The target is a bacterial DUF6883 domain-containing protein.

Target sequence: MILPRSAEAVIDLTKLCDYCLNSEHPRGKHKARVFESSIGMTADHAEELSALILDGIRLGECYAGVEDMYGIRYFVDFTLHFREAAAEIRTAWIVRKSEGFPRLTTCYLK

Starting minibinder sequence: NFFFSEEERRQLRRFLRELRTRVIEMKRQGKSMDDIYEMINRLKKKHGISQEEDALIDDYFEYESNIEEMIDSIMEVLQ

Predicted starting complex, target first:
């Protein structure tokens, strides 16, 4: 399936630069190190990663995840191309009951 | 929720039960949050927590500032 309302998806850049691509984050550092080792992507590339994700989720394969009191979660997988490298990325999303559009919660290379 | 198999749910519950015990003990010992996060990372590896399971756990860290409340919330979803 395709991510519902993917054209309205929102990415908070601090989620990328301070967490997903932050090699010193206590919970996220292992994900960030894979981004750097696999495709050379670091926190300095947060805006580029945001643009690549917003583009990739338009056609990426979407899987429904956990639904709870906070909202409905989805994963969207696609091939991420950066410079001369490519990798499979999983992006995680929540559609909060109060919002109705997808908001990025995390991402990592598969 | 059908995203995780029954075996994956049992695995997650085992992980979360051990995590609760270790967090309570480490807080009583006065361990830093850095020490607790390092323990969480080791415990994830010990239990073979997949990237999908880890994404769920990390998502609940966004809603809960208390690790024990995070554990309770995930346990409820896994029922």
């Amino acid at each position: 399936m395709i991510l519902p309302r993917s054209a309205e998806a929102v990415i908070d850049l601090t989620k990328l630069c301070d967490y997903c691509l932050n090699s010193e984050h206590p919970r996220g550092k292992h994900k960030a190190r894979v981004f750097e080792s696999s495709i050379g992507m670091t926190a300095d590339h947060a805006e580029e990663l945001s643009a690549l994700i917003l583009d990739g989720i338009r056609l990426g394969e979407c899987y429904a995840g956990v639904e709870d009191m906070y909202g409905i979660r989805y994963f969207v997988d696609f091939t991420l191309h950066f410079r001369e490298a490519a990798a499979e990325i999983r992006t995680a999303w929540i559609v909060r009951k109060s919002e109705g559009f997808p908001r990025l919660t995390t991402c990592y290379l598969k | 929720n059908f995203f995780f198999s029954e075996e994956e749910r049992r695995q997650l519950r085992r992980f979360l039960r051990e995590l609760r015990t270790r967090v309570i003990e480490m807080k009583r010992q006065g361990k830093s949050m850095d020490d607790i996060y390092e323990m969480i990372n080791r415990l994830k590896k010990k239990h073979g927590i997949s990237q999908e399971e880890d994404a769920l756990i990390d998502d609940y860290f966004e809603y809960e500032s208390n690790i024990e409340e995070m554990i309770d919330s995930i346990m409820e979803v896994l029922q």

All structures and effects on binding described here come from computational prediction, and none has been measured in a laboratory.

Trial 1 makes Glu52Trp in helix 3 of the binder, where the glutamate forms a salt bridge with the target's Arg90. Computed binding goes down against the starting design, which remains the incumbent. The variant has no reliable placement on the target, probably because a bulky, neutral indole cannot replace the charge pair.

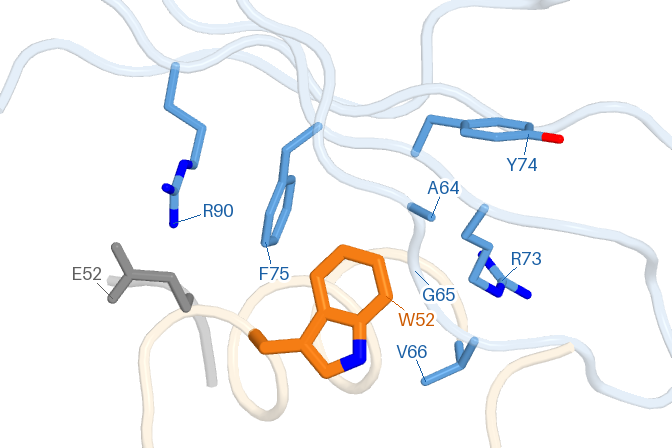
Glu52Trp near the target's Phe75 and Arg90, with the old side chain in gray, the new one in orange and target residues in blue. These views use one predicted model apiece and draw its polar contacts as dashes; the text follows the consensus of the predictions, so the two can differ.

Trial 2 combines Asn41Leu/Gln51Met/Tyr60Phe. Asn41, in helix 2, grazes the target's Pro26, Lys29 and His30. In helix 3, Gln51 hydrogen-bonds to the target's Tyr108 and the backbone of Leu109, and Tyr60 bonds to its Asp68 while resting against Tyr70. Predicted affinity decreases, and the binding geometry becomes uncertain. Each substitution removes a polar group, so lost hydrogen bonds are a plausible cause, though none can be singled out.

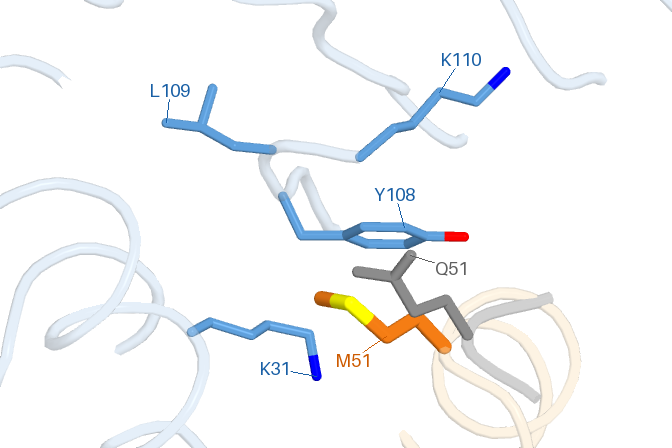
Gln51Met with the target's Lys31, Tyr108 and Leu109.

Trial 3 tests Phe2His/Asp54Asn/Phe61Tyr. Phe2 has no lasting contact, Asp54 in helix 3 pairs with the target's Lys31, and Phe61, in the following loop, lies against the target's Arg27. The variant comes out behind in the prediction, with no dependable pose. Neutralizing an acid that faces lysine may be costly, but the other substitutions could contribute.

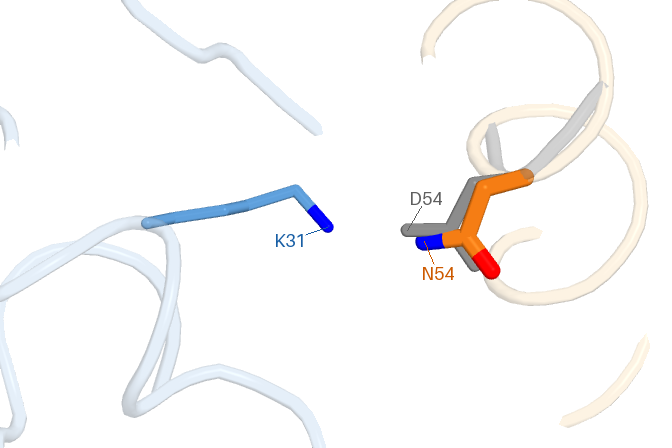
Asp54Asn beside the target's Lys31.

Trial 4 introduces Tyr37Leu/Tyr63His/Val77Leu. Tyr37 in helix 2 covers the target's Pro26 and Arg27, the loop residue Tyr63 meets its Tyr70 and Ile94, and Val77 in helix 4 touches its Val66 and Asp68. Predicted binding is stronger, and this design becomes the incumbent. Leu37 keeps Pro26, His63 keeps Tyr70, and Leu77 keeps both of valine's partners. The binder's Phe2, Phe3 and Glu52 gain packing, while Leu56 loses it. Replacing the tyrosines with smaller residues may let the surfaces settle together, although the credit belongs to the set.

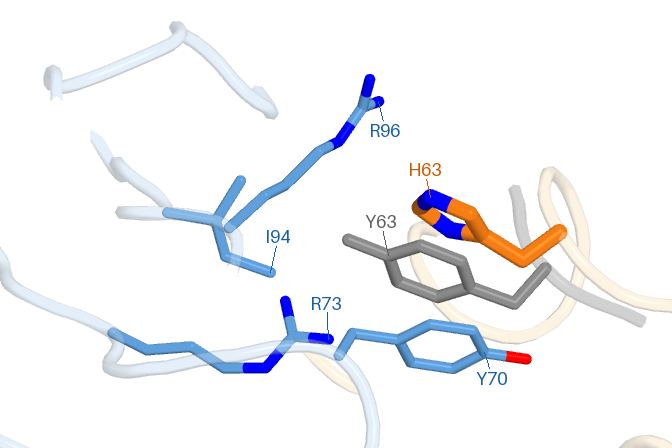
Tyr63His among the target's Tyr70, Arg73, Ile94 and Arg96.

Trial 5 alters helix 3 with Glu52Tyr/Asp58Trp/Asp59Asn. Glu52 forms a salt bridge with the target's Arg90 and Asp59 with its Arg73, while Asp58 pairs with its Arg27 and Lys31 and hydrogen-bonds to Tyr19. Computed binding goes down sharply, and no trustworthy complex emerges. Stripping these acids from a helix that faces basic residues, while adding large rings, probably spoils both charge and shape complementarity.

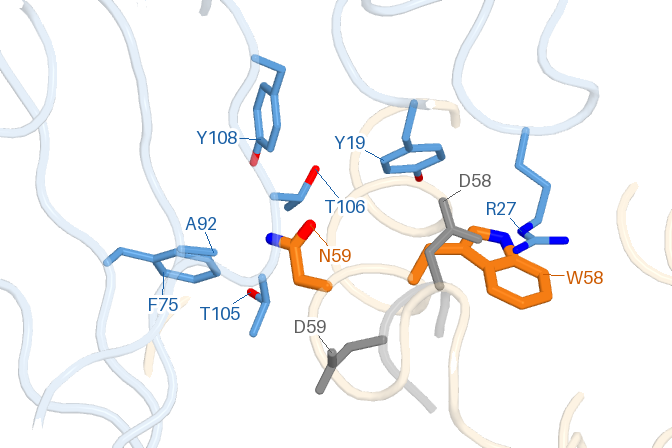
Asp58Trp and Asp59Asn with the target's Tyr19, Arg27, Phe75 and Thr105.

Trial 6 reverses a charge in helix 4 with Glu69Lys, at a position with no persistent target contact. Predicted affinity is essentially unchanged, and the incumbent stays. The lysine also finds no partner, and a hydrogen bond from the binder's Glu64 to the target's Tyr70 disappears. In this design, position 69 seems too peripheral for its charge to matter much.

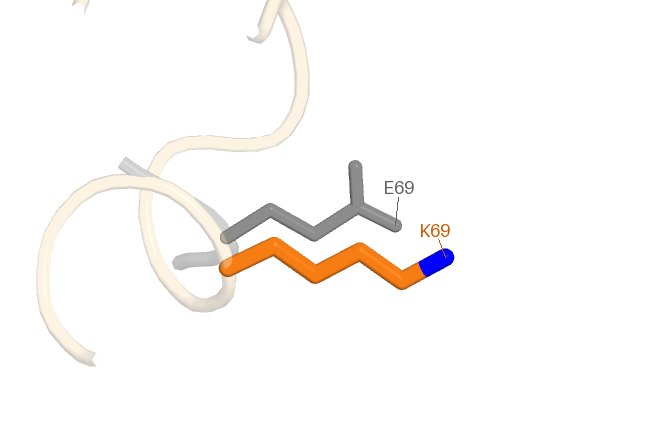
Glu69Lys, with no target residue near enough to be drawn.

Trial 7 brings together Asp58Trp/Phe61Tyr/Leu77Val. Asp58 engages the target's Tyr19, Arg27 and Lys31, Phe61 leans on that same arginine, and Leu77 contacts the target's Val66 and Asp68. Predicted binding is weaker, and the binder's position is poorly defined. Valine at 77 was compatible with a defined pose at the start, which points suspicion toward the other substitutions, especially the loss of Asp58's polar network.

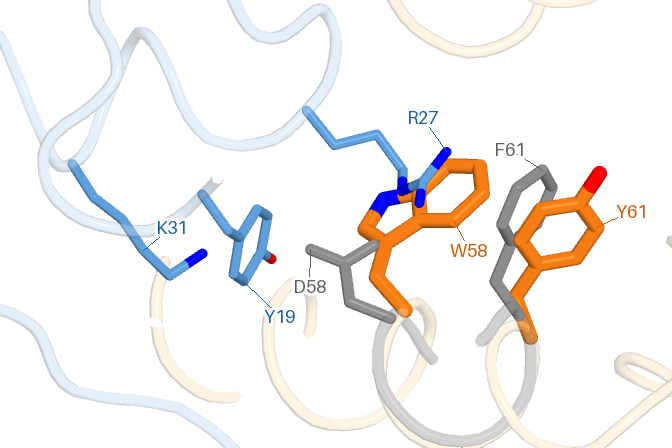
Asp58Trp and Phe61Tyr near the target's Tyr19, Arg27 and Lys31.

Trial 8 makes Phe61Gln alone, exchanging the ring that rests on the target's Arg27 for a flexible amide. Predicted affinity increases, and the substitution is carried forward. Gln61 still lies against Arg27. The binder's Glu52 trades a backbone hydrogen bond to the target's Tyr108 for a side-chain one, and Phe2 and Phe3 lose some packing. A slender polar side chain may suit this charged neighborhood better than a ring, though the contacts do not settle the matter.

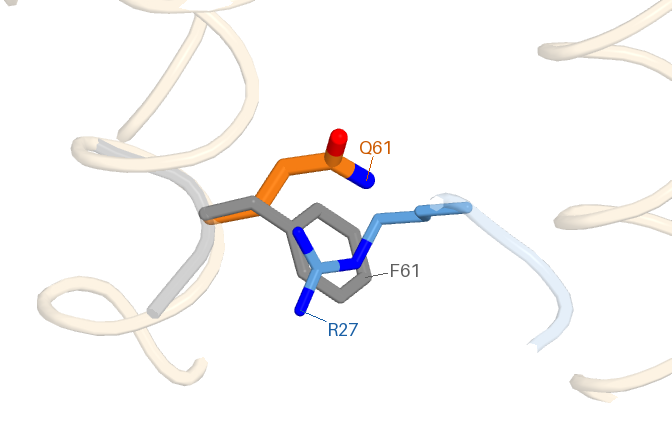
Phe61Gln beside the target's Arg27.

Trial 9 pairs Lys44Ile/Ser73Leu. Lys44 in helix 2 has no regular partner, and Ser73 in helix 4 only brushes the target's Met69. The pair comes out ahead in the prediction and joins the incumbent. Ile44 lightly touches the target's Arg27, and Leu73 skims its Met69 and Tyr70. The binder's Asp34 and Glu38 now meet the target's Pro26, and Leu37 reaches Arg27, while a few helix 3 contacts fade. Helix 2 may sit better without a positive charge near the arginine, or the added nonpolar surface may help; the trial cannot separate these effects.

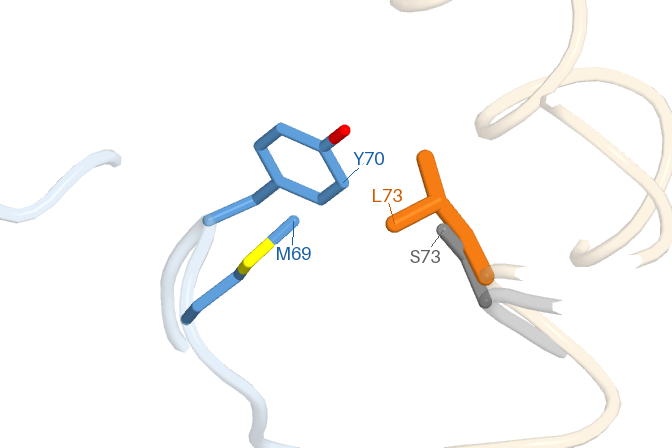
Ser73Leu with the target's Met69 and Tyr70.

Trial 10 changes loop residues with Asn1Ile/Gln61Trp/Glu62Lys. In the incumbent, Asn1 has no stable contact, Gln61 hydrogen-bonds to the target's Arg27, and Glu62 forms a salt bridge with its Lys15. Predicted affinity decreases steeply, and the model cannot place the binder with confidence. A lysine facing Lys15 would be repelled, and tryptophan returns bulk to position 61, so either or both may be responsible.

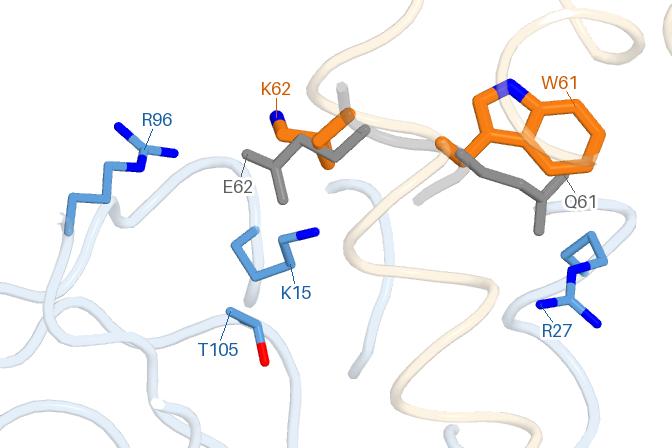
Gln61Trp and Glu62Lys near the target's Lys15, Arg27 and Arg96.

Trial 11 applies Ile57Trp/Asp59Asn to helix 3. Ile57 is in marginal contact with the target's Arg27, while Asp59 pairs with its Arg73 and sits against Thr105. Predicted binding is much weaker. Trp57 gains no real contact, and Asn59 replaces the salt bridge with hydrogen bonds to Arg73 and Thr105. The binder's Asn41 loses its bond to the backbone of Arg27, and packing around the target's Val66 is rearranged. The indole may disturb the neighboring helices, but its effect is not isolated from that of Asn59.

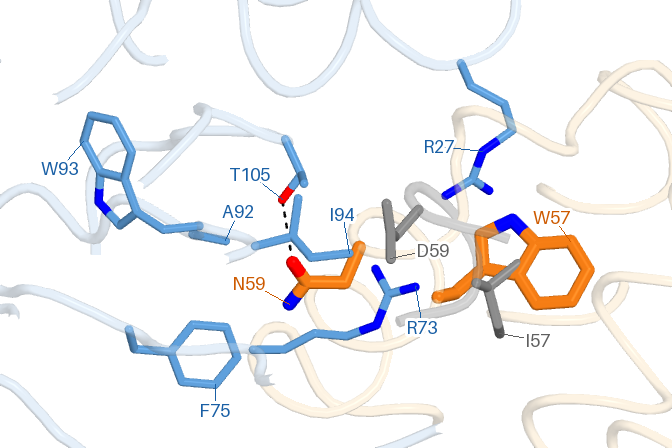
Ile57Trp and Asp59Asn with the target's Arg27, Arg73, Phe75 and Thr105.

Trial 12 makes Asn41Asp in helix 2. The asparagine now hydrogen-bonds to the backbone of the target's Pro26 and Arg27, as well as to the arginine side chain. Computed binding goes down. Asp41 gives up these interactions for a bond to the target's His30, and the binder's Gln51 loses its backbone bond to the target's Tyr108. An amide can donate hydrogen bonds to backbone carbonyls and a carboxylate cannot, which likely explains why an acid is disfavored even beside an arginine.

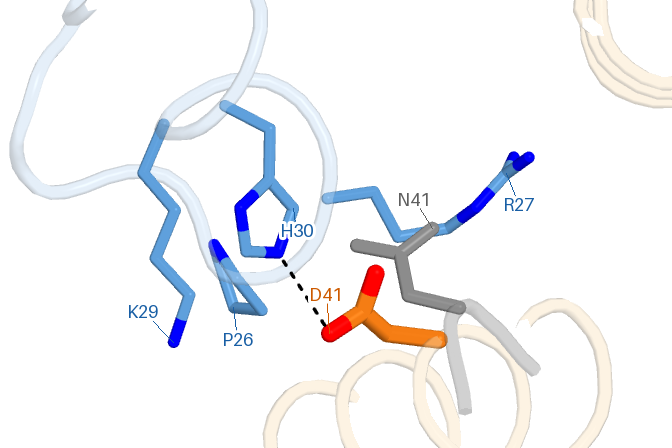
Asn41Asp with the target's Pro26, Arg27, Lys29 and His30.

Trial 13 tests Ile44Trp, at a helix 2 position just within reach of the target's Arg27. The variant comes out far behind in the prediction and has no settled pose. A light contact need not mean spare room: the rigid indole probably crowds the arginine or the binder's own helices.

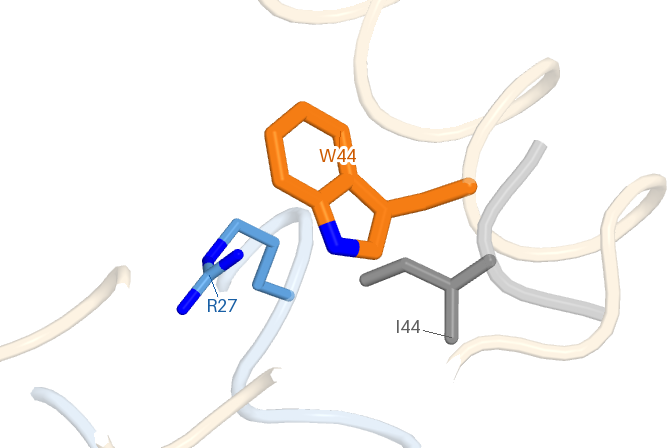
Ile44Trp beside the target's Arg27.

Trial 14 makes Asp59Ser, replacing the helix 3 acid that pairs with the target's Arg73 and touches Thr105. Computed binding goes up, giving a new incumbent. Ser59 hydrogen-bonds to both residues through its backbone. The binder's Ala55 gains contact with the target's Tyr108, and Asn41 exchanges part of its hold on the target's Arg27 for a bond to His30. The salt bridge is evidently dispensable in the model, so lost charge alone is unlikely to explain the Asn59 results. Serine's small size may let the helix seat more closely.

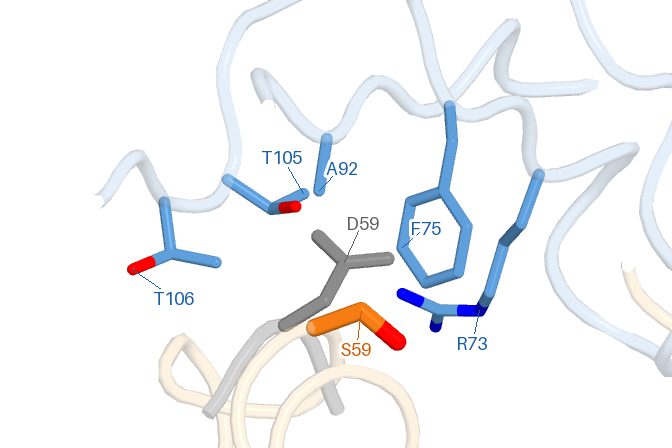
Asp59Ser with the target's Arg73, Phe75 and Thr105, the old binder laid onto the new pose.

Trial 15 combines Phe3Lys/Tyr60Asp/Gln61Val. Phe3, near the N terminus, grazes the target's Gly65. Tyr60 hydrogen-bonds to the target's Asp68 and Arg73, and Gln61 now bonds to its Lys15 and rests on Tyr19. Predicted affinity decreases markedly. The binder shifts, Asp60 pairs with Lys15, and neither Lys3 nor Val61 holds a contact. The new salt bridge apparently cannot offset the lost interactions of the tyrosine and glutamine, though the individual costs are unknown.

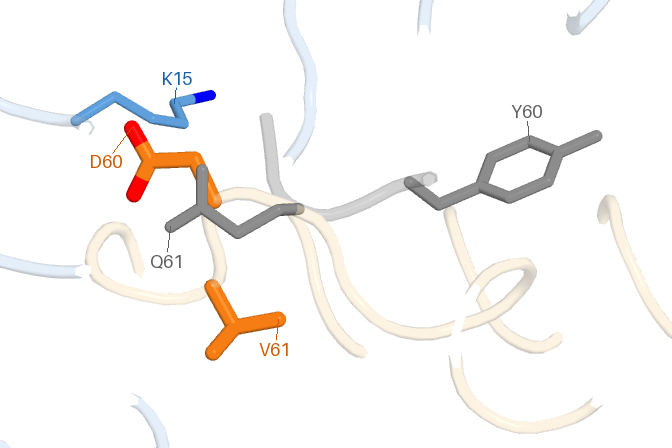
Tyr60Asp and Gln61Val near the target's Lys15, the old binder laid onto the new pose.

Trial 16 makes Leu37Asp in helix 2, where leucine covers the target's Pro26 and Arg27. Predicted binding is far weaker. Asp37 touches the arginine without forming a salt bridge and loses the proline, while the binder's Asn41 loses hydrogen bonds to the target's Arg27 and His30. Both tyrosine and leucine cover the proline ring, suggesting that this position needs nonpolar surface that a short acid cannot supply.

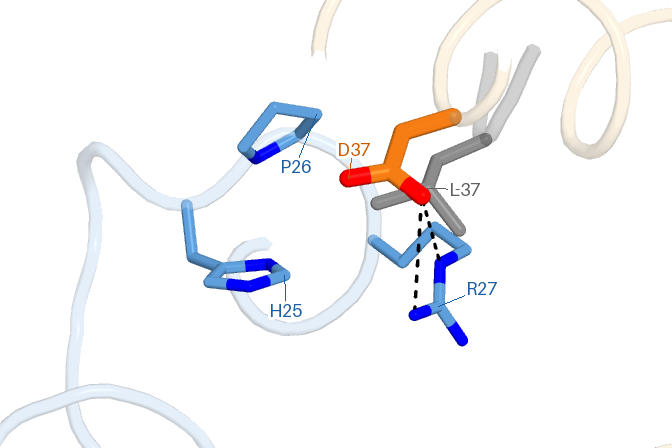
Leu37Asp with the target's His25, Pro26 and Arg27.

Trial 17 shortens a loop side chain with Glu62Asp; the glutamate currently pairs with the target's Arg73. Predicted affinity increases, and the substitution is kept. Asp62 has no consistent partner, but the binder's Asn41, Gln51 and Glu52 regain contacts with the target's Arg27, Tyr108 and Phe75, respectively. Ser59 loses its backbone bonds and Ala55 its contact with Tyr108. The contacts give no clear explanation, although a shorter acid might ease the loop's fit while preserving its charge.

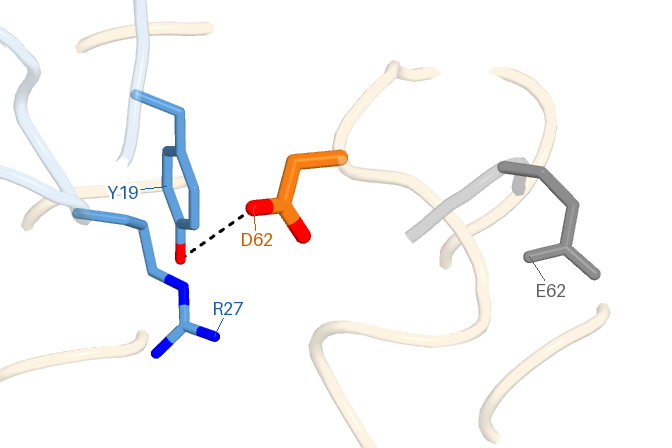
Glu62Asp with the target's Tyr19 and Arg27, the old binder laid onto the new pose.

Trial 18 tests Ile40Met/Glu69Lys. Ile40 in helix 2 lies against the target's Arg27, and Glu69 has by now acquired a hydrogen bond to its Tyr70. The variant comes out behind in the prediction. Met40 keeps the arginine contact and the binder's Gln61 gains a bond there, but Lys69 has no partner and Gln51 loses its backbone bond to the target's Tyr108. The charge reversal that was neutral in trial 6 may cost more now that Glu69 is engaged, though methionine could also be responsible.

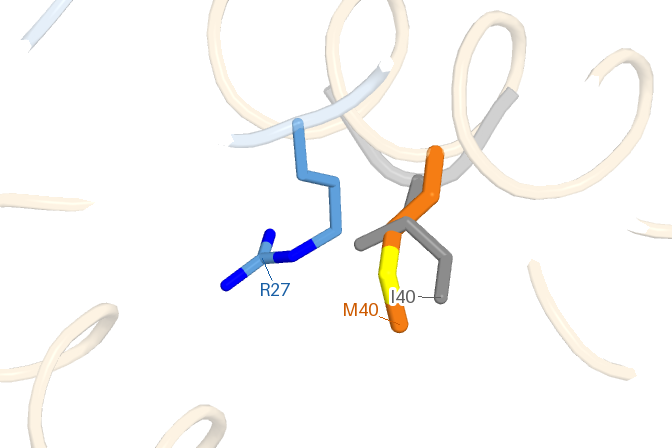
Ile40Met beside the target's Arg27.

The best design is the incumbent from trial 17, carrying Tyr37Leu/Lys44Ile/Asp59Ser/Phe61Gln/Glu62Asp/Tyr63His/Ser73Leu/Val77Leu. Its predicted binding is far stronger than that of the starting design, and its interface is modelled with confidence.

Final sequence: NFFFSEEERRQLRRFLRELRTRVIEMKRQGKSMDDILEMINRLIKKHGISQEEDALIDSYQDHESNIEEMIDLIMELLQ

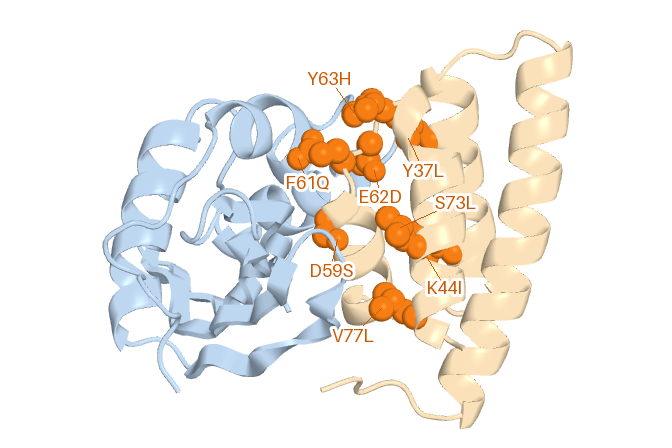
The final complex, with the target in pale blue, the binder in pale orange and side chains that differ from the start as orange spheres.

The predictions favor a binder whose helix 3 places acids against the target's basic residues: Glu52 at Arg90, Asp54 at Arg27, and Asp58 between Arg27 and Lys31, where it also bonds to Tyr19 and Thr106. Of these, only position 52 was changed alone. On the same helix, Gln51 holds the target's Tyr108, Ala55 meets its Phe75, and Tyr60 bonds to its Asp68 and Arg73, while position 59 does better with a small serine than with an acid.

Against the target's Pro26 and Arg27, helix 2 is best served by a nonpolar residue at 37, a hydrogen-bond-donating amide at 41, and isoleucines at 40 and 44. The loop after helix 3 favors glutamine at 61 and aspartate at 62. Leucines at binder positions 73 and 77 cover the target's Val66, Asp68, Met69 and Tyr70, with the binder's Glu69 bonding to that tyrosine.

The predictions discourage tryptophan at this interface, since every variant that introduced one fell behind, and they discourage removing the helix 3 acids together. They also disfavor acids at 37 and 41, where covering the target's proline and bonding to its backbone appear to matter more than matching the nearby charge.